The binder, an antibody Fv, covered a patch of thioredoxin from Pezizomycotina formed mostly by loops and the adjoining helices, around an exposed tryptophan beside the redox-active cysteines. All structures and binding outcomes described here came from computation, and none was measured. Residues were numbered sequentially along each chain, and those marked neither heavy nor light belong to the target.

Target sequence: MASSGVHNLQAHNSKADFDSARAETGTLMVVDFFATWCGPCKAIAPQVVKMSSTYPSARFYKIDVDEVPEVAQELSIRAMPTFVLFKDGQEVATVVGANPTALEAAIKQHV

Starting design: VH: QVQLVESGGGLVQPGGSLRLSCAASGFTFSKSAMSWVRQAPGKGLEWVSAIGLTPIFTYYADSVKGRFTISRDNSKNTLYLQMNSLRAEDTAVYYCARNLTDEDDDNGFDVWGQGTLVTVSS VL: QSALTQPASVSGSPGQSITISCTGTSSDVGGLLYVSWYQQHPGKAPKLMIYGDSNRPSGVSNRFSGSKSGNTASLTISGLQAGDEADYYCSSVTLIGVGHVFGTGTKVEIK

Modelled complex:
């Protein structure tokens, strides 16, 4: 069953947990790359939580770039927030910035 | 008492280099994102660069990208700005500023240093 | 220039209220994000007056108020006093990352 909440991938085993989550097939994976000092990240977060309830077949995760820098570096994340969408292990979309309309459109397209 | 003190400004020829330092005290430096903001004489404020809590994530205004490097040493509570290939338009007072990080009240620069003057003149 | 647009100057008499506008571009990105306002007296560093669109830091007079509607933020100074004569700048975060943009600045004059 896809989670209706946003899962925080912690520093403990976070790279391995990310790789495992990305490898799951059949459902859309939405990853929010954020930092605790990022104002726009704070602004969009409640809407992302709401989207996780609206699209329960999608799996939602967030990654603190200061806690899990290796995943952000691997994906060349340079701005926050950045949302990367995966399906069947492949990146299918990226939404840069706090744009809830663009994010929801990307989710609807790939869910 | 929360304080930021800039140093390292001075007169430099075009094409030259300077390194600015900002000494922080009175707060947990490693828990704050930091910025450099400059002000050319008689002009407005211009954001220059920011750095996250660790040196991994850095950001630059287009006007300085490739020429300036922001860095930090959390063990010394010090923020740095390495300025290379300086131009006349880089002439300004450079301020060190602490990014506001309150999750509910989030954005702005709540602590500023006194500034250090950089003059680029032939 | 990518600066937020402010009037070059605003003037008022002692005891009056004035309002300073700050307008971003709506055609490129979303609206303004978490606007802050700064007061700067000549030869001094800027001082934070308003953050998060309308919040006052401890020690800032309630004569200063901030608001935002659409792509325009406003700083209102009521009960103008001689000490309010200064330059005022708005700032917003960029929608991409933690970059900040400042307004063009407004000189407040007491006549």
């Amino acid at each position: 069953m896809a989670s209706s909440g946003v899962h925080n991938l912690q520093a403990h085993n976070s790279k391995a947990d990310f790789d495992s989550a990305r490898a799951e097939t059949g459902t859309l994976m939405v990853v929010d790359f954020f930092a605790t000092w990022c104002g726009p990240c704070k602004a969009i977060a409640p809407q992302v939580v709401k989207m996780s309830s609206t699209y329960p077949s999608a799996r939602f995760y967030k990654i603190d770039v200061d806690e899990v820098p290796e995943v952000a570096q691997e994906l060349s994340i340079r701005a926050m927030p950045t949302f990367v969408l995966f399906k069947d292990g492949q990146e299918v979309a990226t939404v840069v910035g706090a744009n809830p309309t663009a994010l929801e459109a990307a989710i609807k397209q790939h869910v | 008492q929360v304080q930021l003190v800039e140093s390292g400004g001075g007169l430099v020829q075009p094409g030259g280099s300077l390194r600015l330092s900002c000494a922080a005290s009175g707060f947990t430096f490693s828990k704050s994102a930091m910025s450099w903001v400059r002000q050319a004489p008689g002009k407005g404020l211009e954001w220059v660069s920011a750095i996250g809590l660790t040196p991994i994530f850095t950001y630059y205004a287009d006007s300085v990208k490739g020429r300036f490097t922001i860095s930090r040493d959390n063990s010394k509570n010090t923020l740095y700005l390495q300025m290379n290939s300086l131009r006349a338009e880089d002439t300004a007072v450079y301020y060190c500023a602490r990014n506001l990080t309150d999750e509910d009240d989030d954005n702005g620069f709540d602590v500023w240093g006194q500034g250090t003057l950089v003059t680029v003149s032939s | 220039q990518s600066a937020l647009t402010q009037p070059a100057s605003v003037s008022g008499s002692p005891g009056q209220s004035i309002t300073i506008s700050c307008t971003g571009t709506s055609s490129d990105v979303g609206g303004l994000l978490y606007v802050s306002w700064y007061q700067q007296h000549p030869g001094k560093a800027p001082k934070l007056m308003i953050y998060g669109d309308s919040n006052r830091p401890s020690g800032v007079s309630n004569r200063f108020s901030g608001s935002k509607s659409g792509n325009t933020a406003s700083l209102t100074i009521s009960g103008l006093q001689a000490g309010d004569e200064a330059d005022y700048y708005c700032s917003s975060v960029t929608l991409i990352g933690v970059g900040h943009v400042f307004g063009t600045g407004t000189k407040v004059e007491i006549k």

The starting design served as the first baseline. Heavy A33 in CDR-H1 rested against W37, while in CDR-H2 heavy L53 met D66, heavy I56 met Q73 and heavy F57 met V65.

Heavy Y59->G + light G97->A was predicted to be neutral. The CDR-H2 tyrosine had only grazed W37 and M80, and glycine still grazed W37. In CDR-L3, the alanine brushed P40, and light L95 settled against A98 and P100. The ring apparently contributed little in this pose, unless the light-chain gains offset its loss.

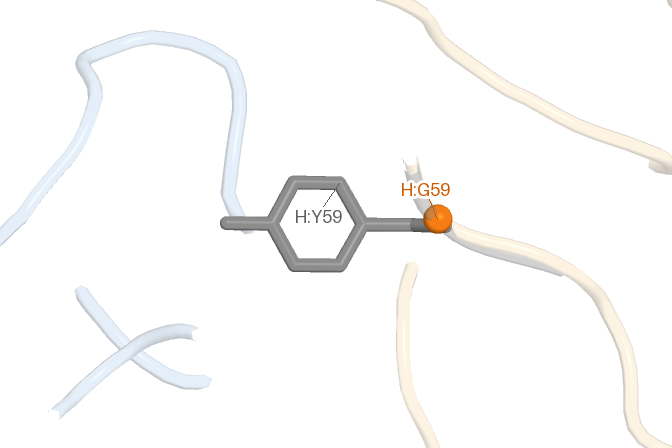
Heavy Y59->G, with the old binder laid onto the new pose and no target residue near enough to draw; close-ups show old side chains in gray, new ones in orange and target residues in blue. Here and below, any dashes link polar atoms that lie close in one sampled model; the description keeps to bonds found in a majority of the models.

Heavy L53->I + light Y34->R left predicted affinity about the same. Isoleucine kept the D66 contact and added W37, whereas arginine in CDR-L1 gave up the tyrosine's faint contacts with K42 and A43. The pose shifted, bringing a backbone hydrogen bond from heavy T54 to D66 and placing light L32 against A43, without net benefit.

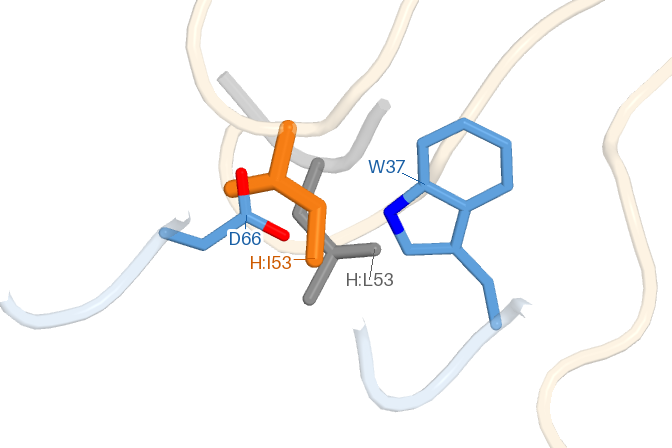
Heavy L53->I beside W37 and D66.

Light L95->K was also predicted to be neutral. A glancing contact with A98 became an equally tenuous one with P40, suggesting that this side chain was exposed enough to accept a charge.

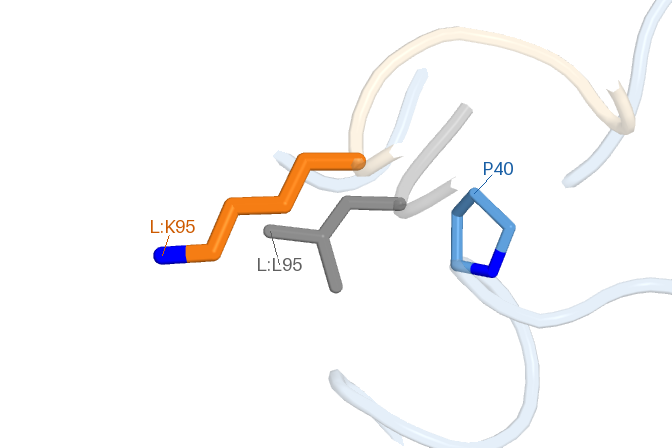
Light L95->K near P40, with the old binder laid onto the new pose.

Heavy T54->E + light Y34->E was expected to reduce affinity. The threonine had lain at the edge of D66 and the tyrosine beside K42 and A43. The mutant could not be placed reliably, so its contacts were unknown. Repulsion between heavy E54 and D66 was plausible, but neither mutation was tested alone.

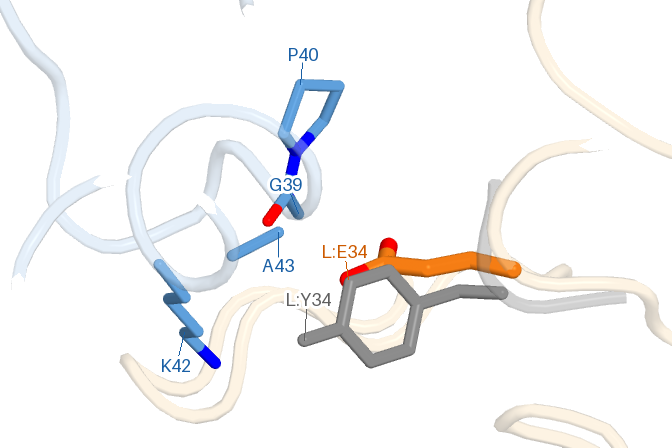
Light Y34->E near G39, P40, K42 and A43, with the mutant laid onto the earlier pose.

With light L33->Y, the modelled interface improved, and this mutant became the baseline. The CDR-L1 leucine had made no stable contact, but tyrosine lay against P40 and hydrogen-bonded to the A98 backbone, a natural arrangement for an aromatic ring with a polar tip. The pose also shifted, bringing heavy F57 onto P69 and light L32 onto A43 and I44, so the benefit may have been partly indirect.

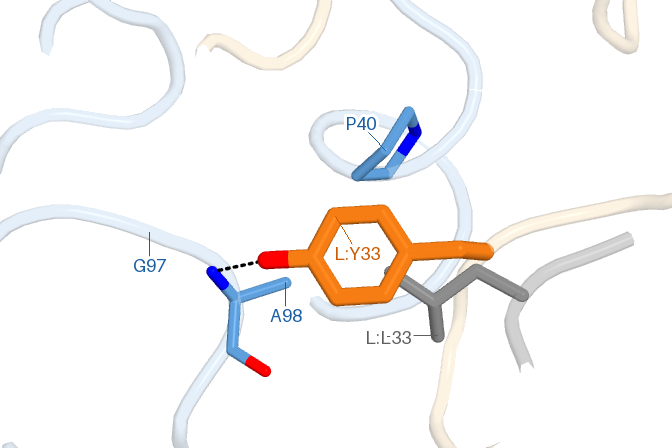
Light L33->Y beside P40, G97 and A98.

Heavy N107->L was predicted to be deleterious. Neither residue at this CDR-H3 position engaged the target consistently, yet heavy A50 lost W37 and light V98 lost C38. Any effect was probably indirect, perhaps through the shape of the loop.

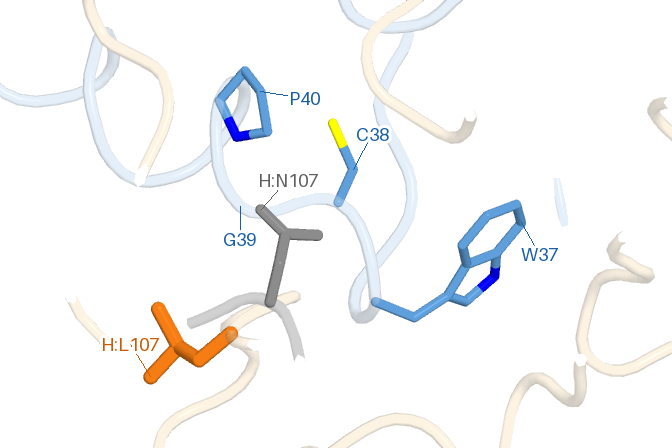
Heavy N107->L near W37, C38, G39 and P40.

Heavy I51->T + light Y33->E gave a poorer predicted binder. Threonine lost a marginal CDR-H2 contact with W37, and glutamate only skimmed G39 and P40, without the hydrogen bond to A98. Heavy Y59 gained A79. A carboxylate probably suited the uncharged surface around P40 poorly, although the heavy-chain mutation may have shared the cost.

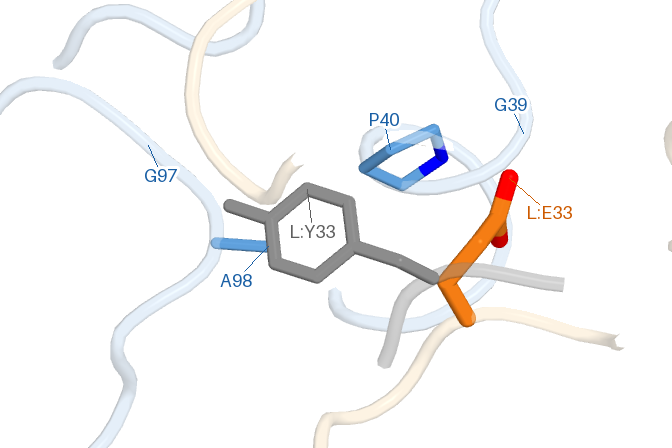
Light Y33->E near G39, P40, G97 and A98.

Heavy L53->F was expected to hurt. Phenylalanine preserved both the packing and the backbone hydrogen bond with D66 and additionally reached W37, while light V98 lost C38. These contacts did not clearly explain the decline, though the earlier tolerance of isoleucine hinted that a compact side chain fitted better.

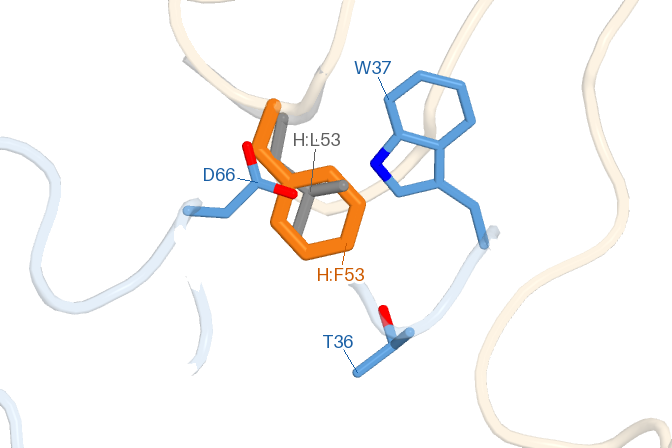
Heavy L53->F beside T36, W37 and D66.

Heavy L100->I + heavy D104->Y, both in CDR-H3, made little predicted difference. Isoleucine brushed W37 as leucine had, and tyrosine dropped the aspartate's slight contact with K42. Heavy Y59 gained a hydrogen bond to the R78 backbone, while heavy A50 left W37 and light V98 left C38.

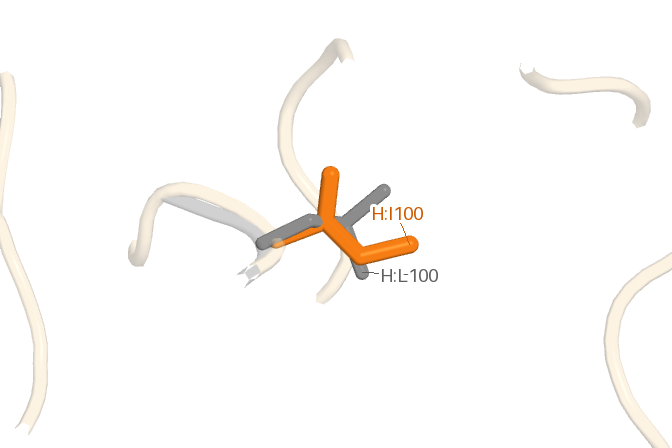
Heavy L100->I, with no target residue near enough to draw.

With heavy G52->L + heavy L100->I, the modelled interface deteriorated sharply. Both original residues had bordered W37, the glycine also bordering D66, and no dependable pose emerged for the mutant. Because heavy L100->I had just been tolerated, suspicion fell on heavy position 52, where leucine may have crowded the target or distorted CDR-H2.

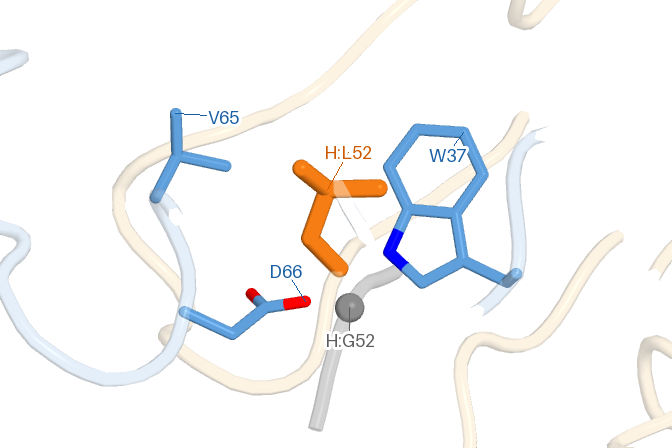
Heavy G52->L near W37, V65 and D66.

Heavy A50->S + light Y33->N was expected to enhance affinity and was carried forward. The CDR-H2 serine relinquished W37, and asparagine retained P40 without the tyrosine's hydrogen bond to A98. Light I96 lost A79 and M80, and light V98 lost C38. However, heavy Y59 hydrogen-bonded to the R78 backbone, and the heavy D102 backbone to T36 and K42. The gain seemed to lie in this redistribution and could not be assigned to either mutation.

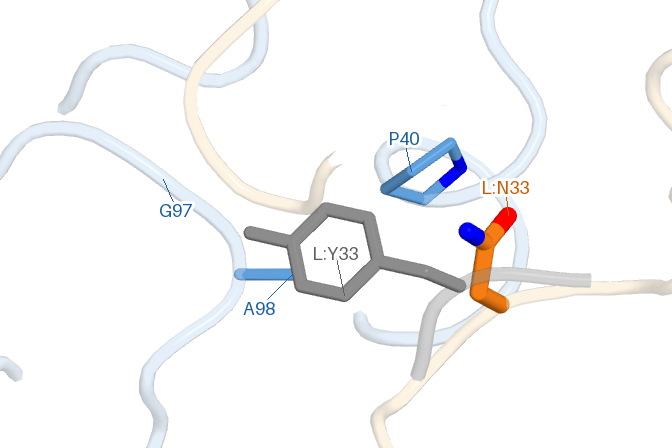
Light Y33->N beside P40, G97 and A98.

Light L95->P had a neutral predicted effect. Leucine had by then come to rest against P40, with a main-chain hydrogen bond to A98. Proline, which lacks an amide hydrogen, kept neither interaction, implying that both were dispensable in this background.

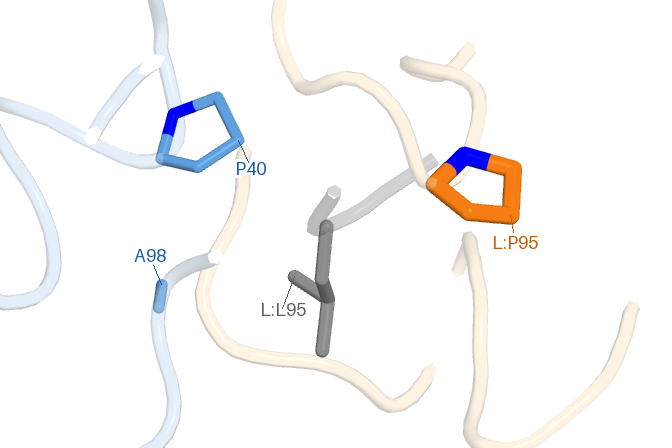
Light L95->P near P40 and A98.

Heavy I56->Y + heavy T101->S + heavy D102->R was predicted to be beneficial and became the baseline. Tyrosine kept Q73, exchanged P69 for R78 and formed a backbone hydrogen bond to that arginine, whose long, flat-ended side chain suits an aromatic partner. In CDR-H3, serine lost the threonine's packing with W37 and arginine lost the hydrogen bonds to T36 and K42, leaving both just skimming T36. Heavy F57 replaced light V98 against M80, and light Y34 engaged K42. The tyrosine was the likeliest contributor, but it was never isolated.

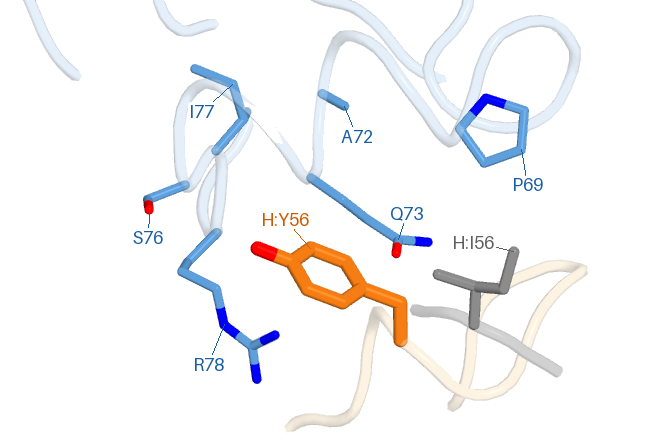
Heavy I56->Y among P69, A72, Q73, S76, I77 and R78.

Heavy N107->L + light G97->E was expected to reduce affinity greatly. Leucine pressed against G39, where asparagine had only grazed G39 and P40, and glutamate brushed A79 instead of M80. Although light L32 gained A98, heavy Y59 lost its packing with R78, light Y34 lost K42 and light L95 lost its bond to A98. A charged side chain may have been hard to accommodate beside nonpolar A79 and M80.

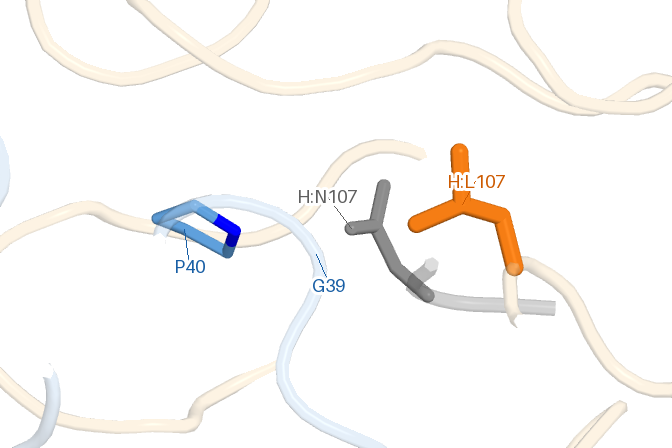
Heavy N107->L near G39 and P40.

Heavy F57->Y + light G97->E + light H100->Y was a much poorer predicted binder. Heavy Y57 held V65 and M80 but lost W37, the glutamate found no lasting partner, and light Y100 in CDR-L3 newly grazed W37. Heavy L53 gained W37 and light V98 gained A79, but light N33 left P40 and the light L95 bond to A98 disappeared. Light G97->E was common to this decline and the preceding one, which implicated it without proof.

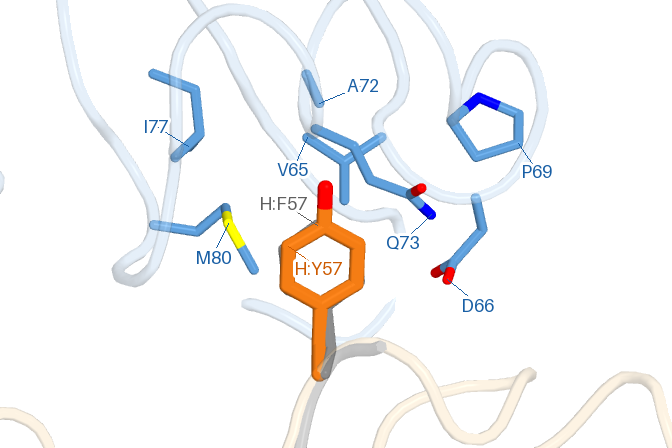
Heavy F57->Y among V65, D66, P69, A72, Q73, I77 and M80.

Heavy F57->Y + heavy D104->E + heavy N107->L was predicted to be neutral. Tyrosine retained W37, V65 and M80 and added R78, glutamate lost a faint contact with K42, and leucine again met G39. Heavy L53 gained W37 and heavy S101 bonded to the T36 backbone, while light L32 lost A43 and light Y34 lost K42. Heavy Y57 and heavy L107 were thus tolerable in this combination, strengthening the case against light E97.

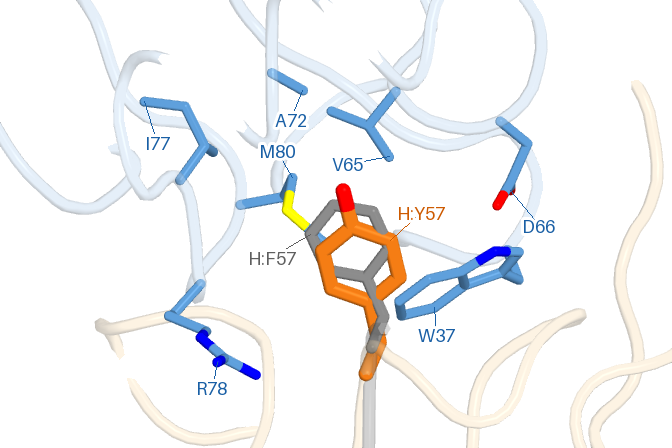
Heavy F57->Y among W37, V65, D66, A72, I77, R78 and M80.

With light N33->Y, the modelled interface deteriorated. Tyrosine kept P40 and added A98, and heavy L53, light L32 and light V98 gained W37, A98 and M80, respectively. However, light Y34 lost K42 and light L95 lost its bond to A98. The ring that had outperformed leucine thus fell short of asparagine in this background, perhaps because its bulk displaced neighbouring residues.

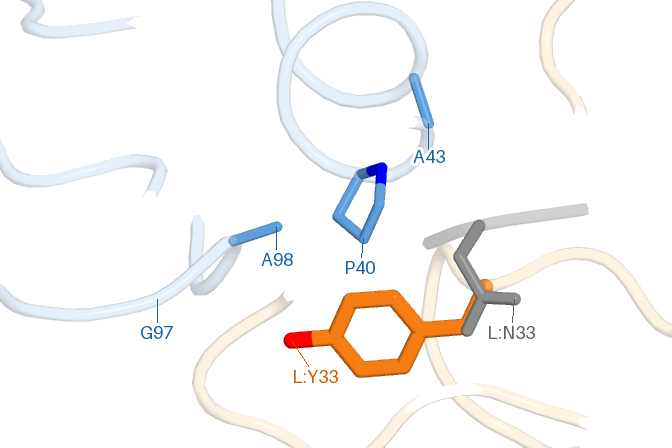
Light N33->Y near P40, A43, G97 and A98.

The best design overall carried heavy A50->S + heavy I56->Y + heavy T101->S + heavy D102->R + light L33->N. It was a far better predicted binder than the starting design, with a confidently modelled interface.

Final design: VH: QVQLVESGGGLVQPGGSLRLSCAASGFTFSKSAMSWVRQAPGKGLEWVSSIGLTPYFTYYADSVKGRFTISRDNSKNTLYLQMNSLRAEDTAVYYCARNLSREDDDNGFDVWGQGTLVTVSS VL: QSALTQPASVSGSPGQSITISCTGTSSDVGGLNYVSWYQQHPGKAPKLMIYGDSNRPSGVSNRFSGSKSGNTASLTISGLQAGDEADYYCSSVTLIGVGHVFGTGTKVEIK

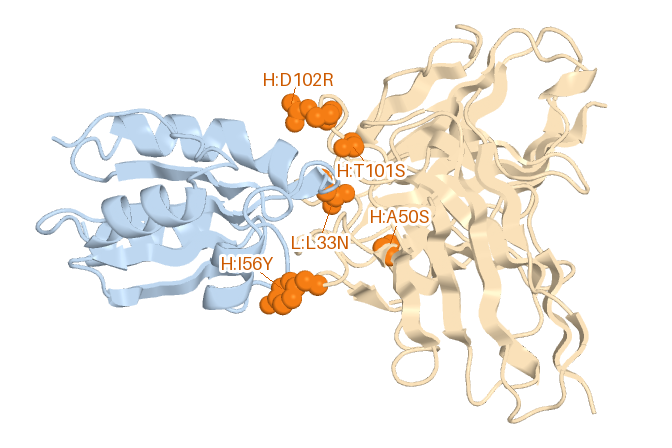
The final complex, with the target in pale blue, the binder in pale orange and side chains that differ from the start as orange spheres.

Taken together, the predictions favored an aromatic CDR-H2, with heavy Y56 against Q73 and R78, heavy F57 over W37, V65 and M80, and heavy Y59 against W37 and R78, both tyrosines also hydrogen-bonding with R78. Small heavy A33 beside W37 and aliphatic heavy L53 at D66 completed that side. At K42, CDR-H3 supplied a backbone hydrogen bond from heavy E103 and an acidic side chain from heavy D105.

On the light chain, the models favored compact, neutral light N33 at P40, flanked by light L32 on A43, I44 and P100 and by light Y34 on G39, K42 and A43. Nonpolar light V93 covered P40 and light I96 covered V96 and G97, whereas light position 95 tolerated varied side chains. The predictions disfavored phenylalanine at heavy 53 and, in one background, leucine at heavy 107. On the evidence of combined mutations only, they also argued against bulk at heavy 52 and glutamate at heavy 54 or light 33, 34 and especially 97.